# Substitutions in a nanobody against a response regulatory domain

A phenylalanine stands near the start of an acid-rich helix at the C-terminal end of the target, a response regulatory domain-containing protein. In this run, a script made substitutions in a 116-residue nanobody against that target, and each design was compared with the best one so far, called the parent. Every structure and every effect on binding described here came from a computer prediction, and none was measured.

Target sequence: MSTGNAATLTGSRLPLKVLLIEDSAVIRESLSEALGSTGMLEVTGVAETADDAVRTLENDSFDAVIVDIQLRRGSGMDVLSYLHSKGMLEKLMAIVLTNYALATYRKRCQQLGVQHFFDKSLEFDRVIEVLDEFATGRQA

Starting nanobody: QLQLVESGGGLVQAGGSLRLSCTASGSTYLMGWFRQGPGKEREFVAVIFIRYGSIYYVDSVKGRFTISRDNAKNTLYLQMNSLKSEDTAVYYCAAKTYANLAPLYWGKGTRVTVSS

Predicted complex (target, then binder):
Amino acid sequence: MSTGNAATLTGSRLPLKVLLIEDSAVIRESLSEALGSTGMLEVTGVAETADDAVRTLENDSFDAVIVDIQLRRGSGMDVLSYLHSKGMLEKLMAIVLTNYALATYRKRCQQLGVQHFFDKSLEFDRVIEVLDEFATGRQA
Amino acid sequence: QLQLVESGGGLVQAGGSLRLSCTASGSTYLMGWFRQGPGKEREFVAVIFIRYGSIYYVDSVKGRFTISRDNAKNTLYLQMNSLKSEDTAVYYCAAKTYANLAPLYWGKGTRVTVSS
């Protein structure tokens, strides 16, 4: 299918914007390619540190955010706490994708209102599936 | 490398019904239908997400079209009722797989013509 911004899986709406908070360039590139494949999602922002992520969230808008807990500097948990404190988790979808899928982090994320917590080594494809469905539901 | 084979298209009078089928050669996490009418861009019709069975339709077909699947046959169906002339299009099956986070795969299409 030849797709422009207006020709997507669910119609003519513009792609949903994704912020990717991940310090591995290889993982960022892989996710960006996979998420963009249907034309319904686009990675429009990236951050490698917690401070950069918060700054990006302050200056731009996103429909979804993918957060790694361990970052080059700072913690993805700080970003999630920021989103919670601003009431943003009610408006955007936050997905944790991390190699540090510890029970304590899962519980804290659940308490903040993060409904999607995925182990990077086991559940990488679940991020794509969840976001494809989220985007489809927004546009249907 | 996923292959999608559609069938069931044809000529039908307005108000009539058709049932389209699409068989996938492998595992998918979403399957759906798109259509391309004469001189128009390809547009979304319906999709099903396999894990939980979530189903979505474009507004213009809600209440008239029903998507379903047979897991044993790895086959997706589109029951099209109360057909209208604006439903005339080539209907394409589409799917995504878990295997490599691959692009959307497409069938070759099946033609539906709705006459007055």

Residues are numbered sequentially along each chain, without an antibody numbering scheme.

## Design 1: Y29R and R51E

The starting nanobody had no reliable placement on the target, so its Y29 and R51 had no assignable partners when they became arginine and glutamate. The variant showed poorer predicted binding. It could not be placed reliably either, and contacts did not explain the loss.

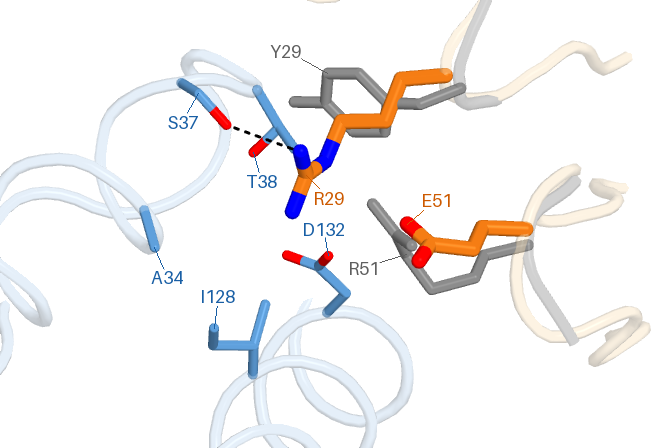
Y29R and R51E, with the old binder laid onto the new pose, old side chains in gray, new ones in orange, and target A34, S37, T38, I128 and D132 in blue. Each close-up shows one of several predicted models, with close polar atoms joined by dashes; the text goes by what most predictions agree on, which may be fewer bonds.

## Design 2: R51W and K96Y

Two positive binder residues, R51 and K96, both without known partners, became aromatics. The modeled complex suggested that this loosened binding relative to the parent. The binder's position remained uncertain, and neither substitution could be singled out as the cause.

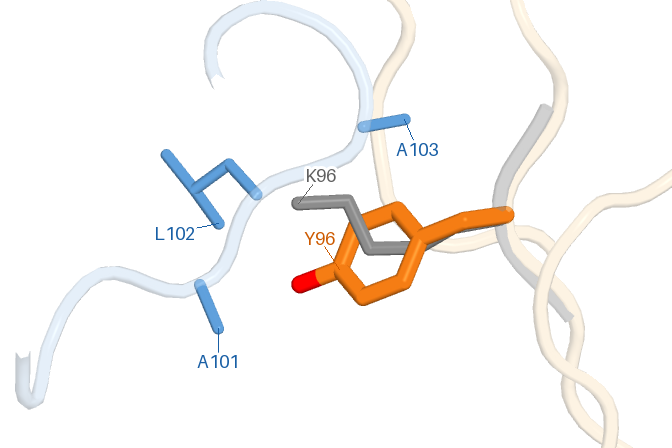
K96Y near target A101, L102 and A103, with the old binder laid onto the new pose.

## Design 3: I50L

Binder I50, whose contacts were likewise unknown, became leucine, moving a side-chain branch one carbon farther from the backbone. The predicted effect was a tighter hold, and this design became the parent.

The complex now had a defined arrangement, although L50 made no consistent contact with the target. Leucine may have acted indirectly, helping its loop present the neighboring F49 and R51.

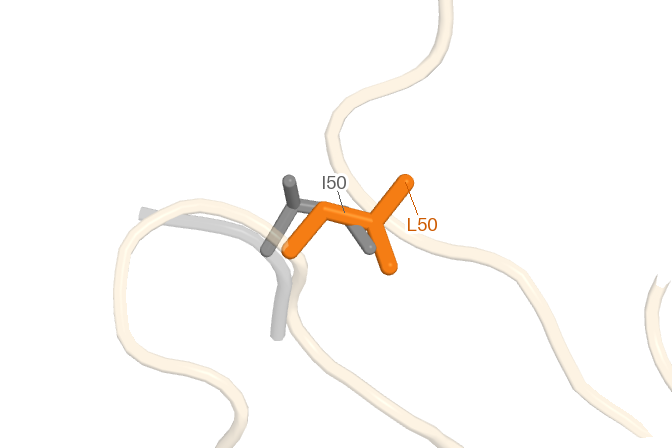
I50L, with no target residue close enough to be drawn.

## Design 4: Y29R

Binder Y29, which lay against target E129 and hydrogen-bonded to D132, became arginine. The variant showed far poorer predicted binding, and the complex lost its defined arrangement.

Arginine can look like a natural partner for two acidic residues. Here the flat ring and hydroxyl of tyrosine probably provided a fit that opposite charge could not replace.

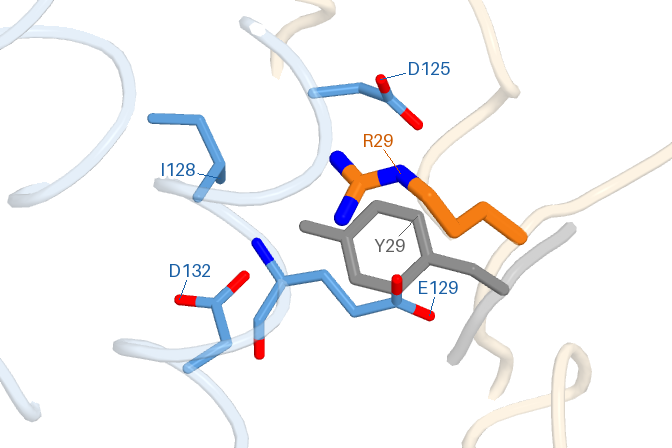
Y29R beside target D125, I128, E129 and D132.

## Design 5: L30M and L104M

Two binder leucines became methionines: L30, which grazed target D132, and L104, which rested on target S37 and T38. The model suggested that the pair tightened binding, and both were carried forward.

M30 had no consistent target partner, while M104 stayed against target T38. Flexible, unbranched methionine may have settled in more easily, but the contacts showed no obvious gain and neither substitution was tested alone.

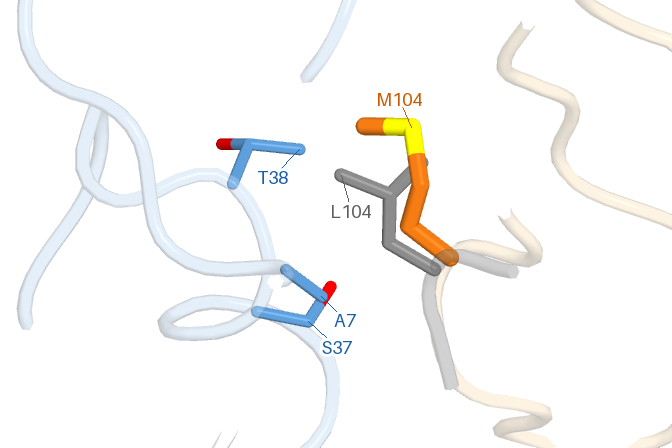
L104M beside target A7, S37 and T38.

## Design 6: Y52R

Binder Y52, which had no stable contact with the target, became arginine. The computed hold was far looser, and the binder could no longer be placed with confidence. No lost contact explained this, though the tyrosine may have supported the shape of its loop.

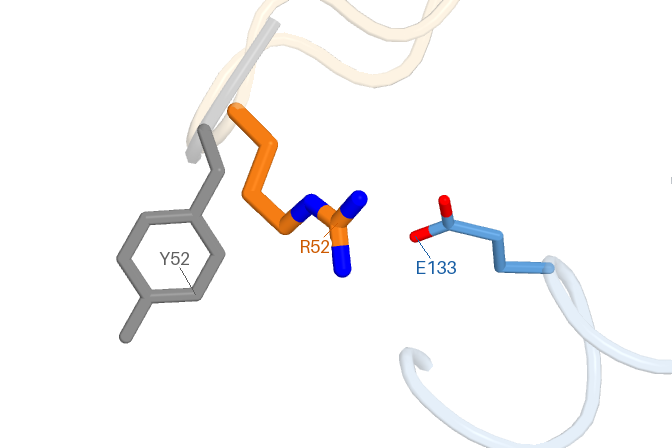
Y52R near target E133.

## Design 7: F49N and R51G

Binder F49, which lay across target D132, E133 and T136, became asparagine. Binder R51 became glycine; it had formed a salt bridge with target E129 and leaned on target R126 despite their like charges.

The variant showed far poorer predicted binding and had no dependable pose. Losing the broad ring, the salt bridge or both could have been responsible.

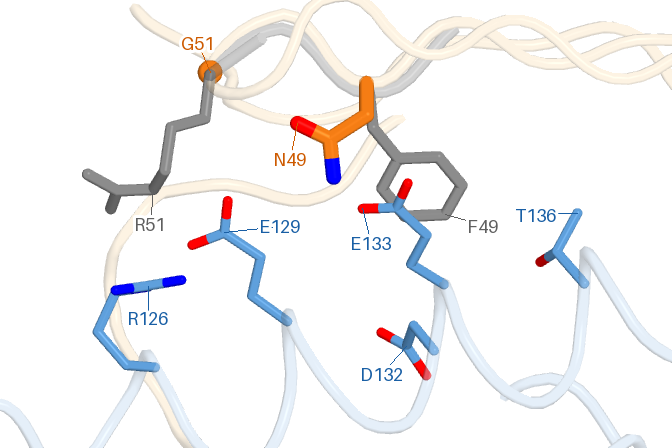
F49N and R51G, laid onto the earlier design's pose, with target R126, E129, D132, E133 and T136.

## Design 8: F49S and S54N

Serine replaced the binder's F49 ring over target D132, E133 and T136, while asparagine replaced binder S54, a hydrogen-bond partner of target E133. Modeling suggested that the pair greatly loosened binding.

No trustworthy new contacts emerged. Serine probably covered too little of the helix, and the longer asparagine may have misplaced the hydrogen bond.

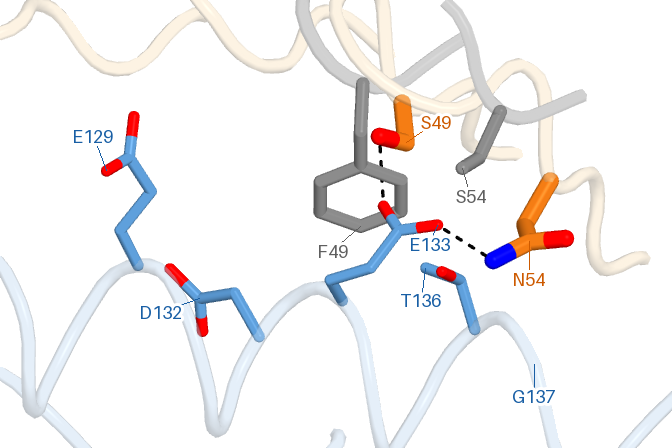
F49S and S54N with target E129, D132, E133, T136 and G137.

## Design 9: F49V and L101V

Valine replaced both binder F49, on target D132, E133 and T136, and binder L101, which nestled among target S30, A34, F124 and I128. The predicted hold became much looser, with the pose unresolved.

Both positions stayed hydrophobic, so size and shape presumably mattered at one or both. Valine is shorter than leucine and may have failed to reach the nonpolar patch around target F124.

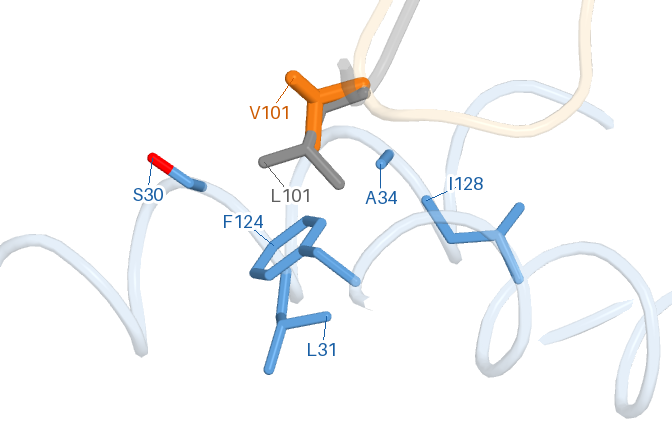
L101V with target S30, L31, A34, F124 and I128.

## Design 10: M104Y

Binder M104, in contact with target T38, became tyrosine. This variant showed far poorer computed binding and no reliable placement. Since both leucine and methionine had been accommodated here, the rigid ring was plausibly too bulky.

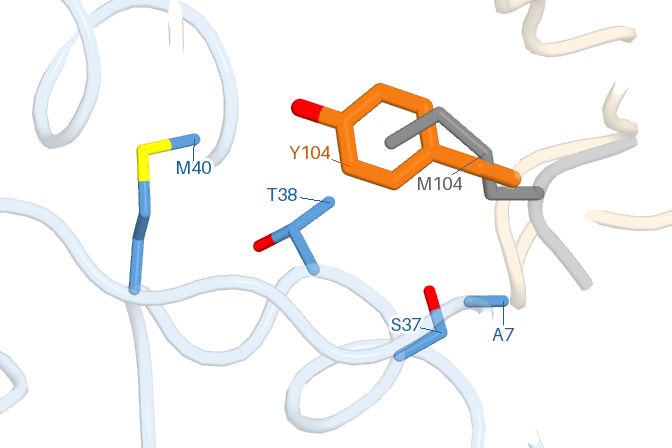
M104Y, laid onto the earlier design's pose, with target A7, S37, T38 and M40.

## Design 11: R51Q and Y98N

Binder R51, which paired with target E129 and touched R126, became glutamine. Binder Y98, which rested on target D125, became asparagine. The model pointed to much looser binding than the parent's.

The new residues could not be located reliably against the target. Neutral amides can hydrogen-bond, but they offer neither a positive charge nor an aromatic face, and either loss may have mattered.

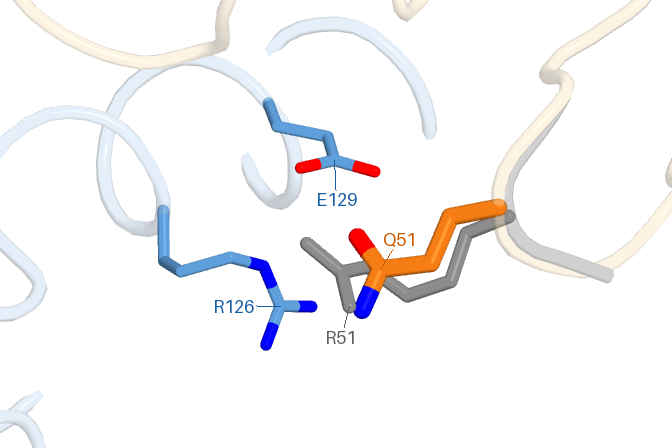
R51Q, laid onto the earlier design's pose, with target R126 and E129.

## Design 12: Y29V and Y98H

Binder Y29, the partner of target E129 and D132, became valine, and binder Y98, on target D125, became histidine. The expected effect was a far looser hold. The pose was uncertain, perhaps because smaller side chains left this stretch of helix poorly covered.

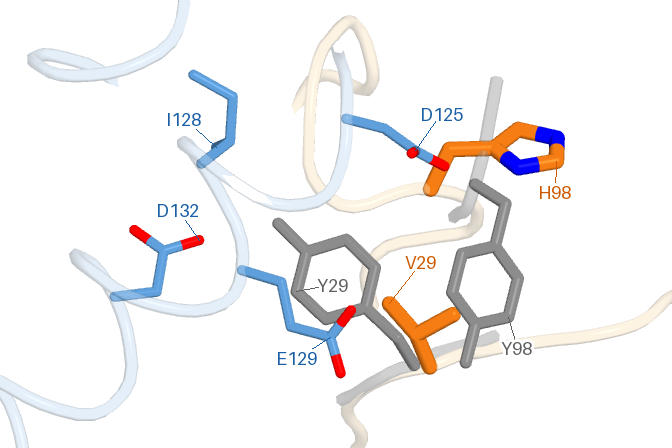
Y29V and Y98H, laid onto the earlier design's pose, with target D125, I128, E129 and D132.

## Design 13: S54F

Phenylalanine replaced binder S54, which hydrogen-bonded to target E133. The variant showed much poorer predicted binding and did not settle into a credible pose. This substitution isolated position 54, and suggested that a small polar group suited the nearby carboxylate better than a large nonpolar ring.

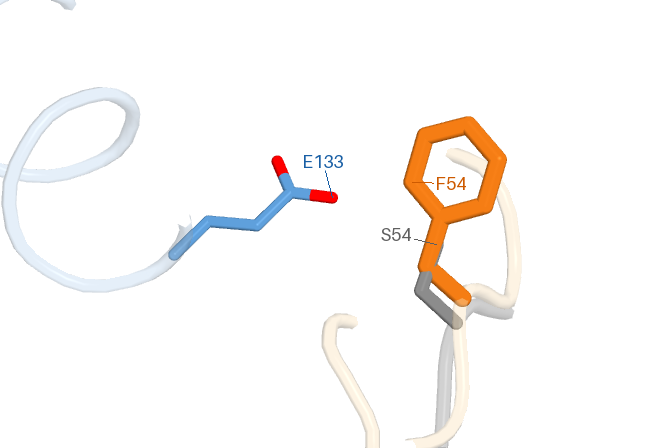
S54F beside target E133.

## Design 14: Y56G

Binder Y56, which hydrogen-bonded to target E133 and stretched along E133, T136, G137 and A140, became glycine. The modeled complex suggested that this sharply loosened binding.

No dependable interface remained. Small target residues such as G137 and A140 let a ring lie close to a helix, and that snug fit was probably lost along with the hydrogen bond. Glycine may also have made the binder's backbone too flexible.

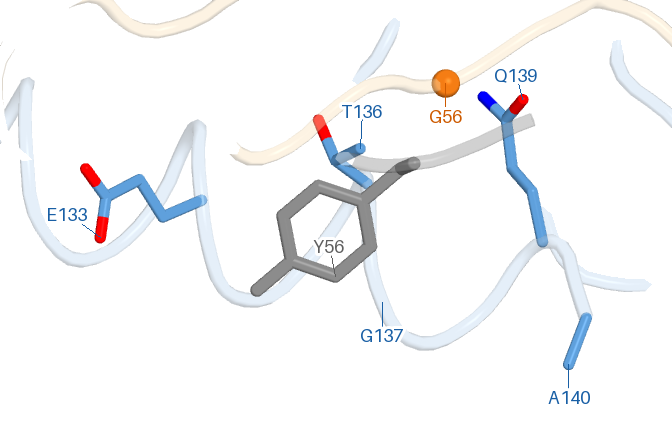
Y56G with target E133, T136, G137, Q139 and A140.

## Design 15: Y29H and Y98W

Two binder tyrosines were exchanged for other aromatics: histidine for Y29, on target E129 and D132, and tryptophan for Y98, on target D125. The predicted hold was far looser, and the placement was unreliable. An aromatic ring alone was apparently insufficient, with at least one position depending on tyrosine's shape or hydroxyl.

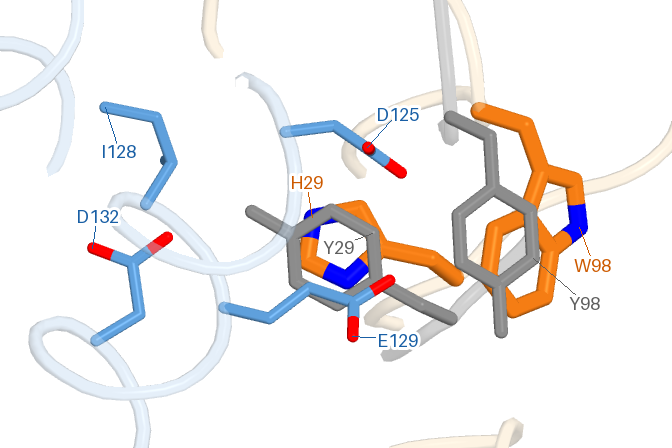
Y29H and Y98W with target D125, I128, E129 and D132.

## Design 16: F49S and R51Y

Binder F49, over target D132, E133 and T136, became serine, while binder R51, beside target R126 and E129, became tyrosine. The variant showed far poorer modeled binding, with no contacts that could be trusted. A ring at position 51 seemingly could not make up for removing the original ring and the salt bridge.

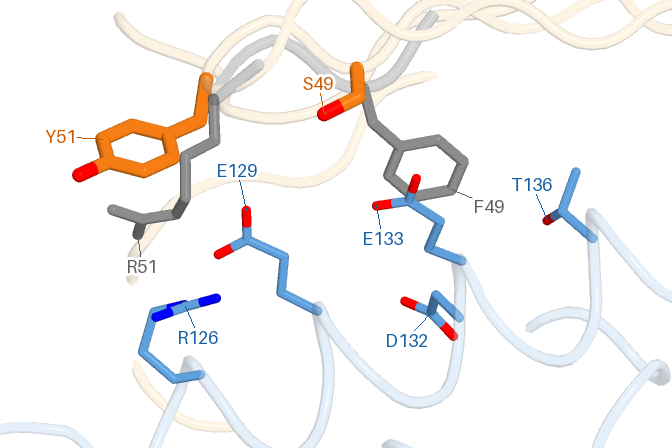
F49S and R51Y, laid onto the earlier design's pose, with target R126, E129, D132, E133 and T136.

## Design 17: S54K and M104K

Lysines replaced binder S54, hydrogen-bonded to target E133, and binder M104, resting on target T38. The model suggested that together they greatly loosened binding.

The binder shifted. Its K54 lay against target E133 without the hydrogen bond, its K104 only brushed target T38, and its K96 gained close contact with target D132. The added positive charge apparently did not repay the loss of local fit, though the two substitutions could not be separated.

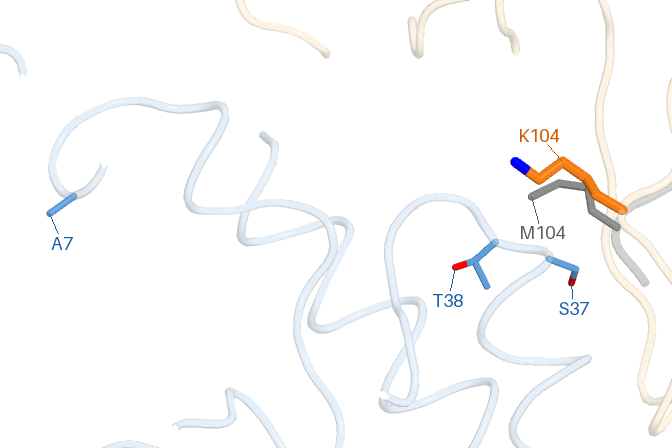
M104K with target A7, S37 and T38.

## Design 18: P103K

Binder P103, which only skimmed target S37, became lysine. The predicted effect was a far tighter hold, and the substitution was kept.

K103 touched target S37 just as lightly, but contacts changed elsewhere. Binder V47 met target T136, binder Y98 settled against target E129, and binder L101 reached target D125 while leaving S30 and A34. Binder K96 lost its salt bridge with target D132. Proline restricts the backbone, so its removal may have let the loop reseat. Lysine's charge may also have suited the acidic target, although it formed no salt bridge.

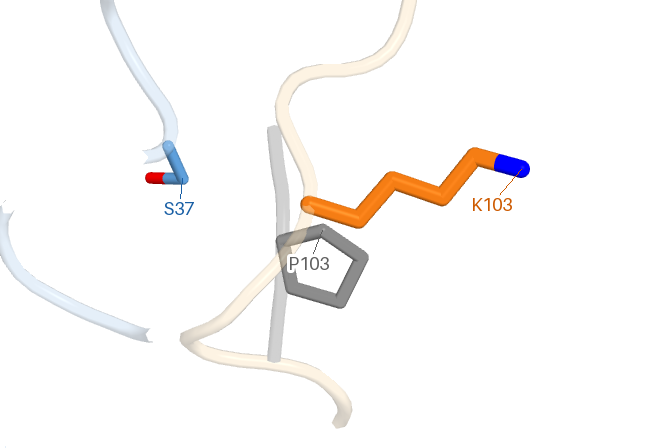
P103K beside target S37.

## The final design

Design 18 was the best overall, with far better predicted binding than the start and a confidently modeled interface. It carried L30M, I50L, P103K and L104M.

Final nanobody: QLQLVESGGGLVQAGGSLRLSCTASGSTYMMGWFRQGPGKEREFVAVIFLRYGSIYYVDSVKGRFTISRDNAKNTLYLQMNSLKSEDTAVYYCAAKTYANLAKMYWGKGTRVTVSS

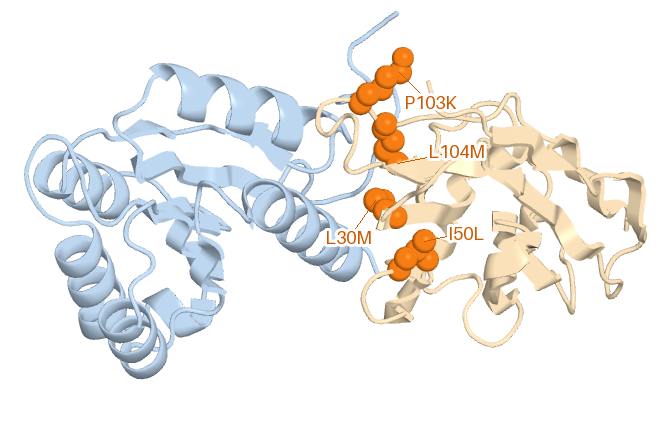
The whole final complex, with the target in pale blue, the binder in pale orange and the side chains that differ from the start as orange spheres.

## What this target wants from a binder

The predictions favored aromatic side chains along the target's acidic helix. The clearest cases were binder Y29, against target E129 and D132, and binder Y56, running from target E133 to A140, each combining a ring with a hydrogen bond. A small polar residue was favored at binder position 54, beside target E133.

The binder's aromatic F49 and Y98, its positive R51 opposite target E129, and its aliphatic L101 against target F124 and I128 also appeared to carry the interface, although they were only changed in pairs. At binder position 104, methionine or leucine suited target T38. Binder F34 on target L9, and binder F44 on target T136, Q139 and A140, extended the modeled interface but were never varied.

The predictions argued against shrinking the interface aromatics, putting rings at binder positions 54 or 104, and trading Y29 or Y52 for arginine simply because the target is acidic. They favored preserving the main contact residues while adjusting their neighbors, as with leucine at 50 and lysine at 103, which themselves made little or no contact with the target.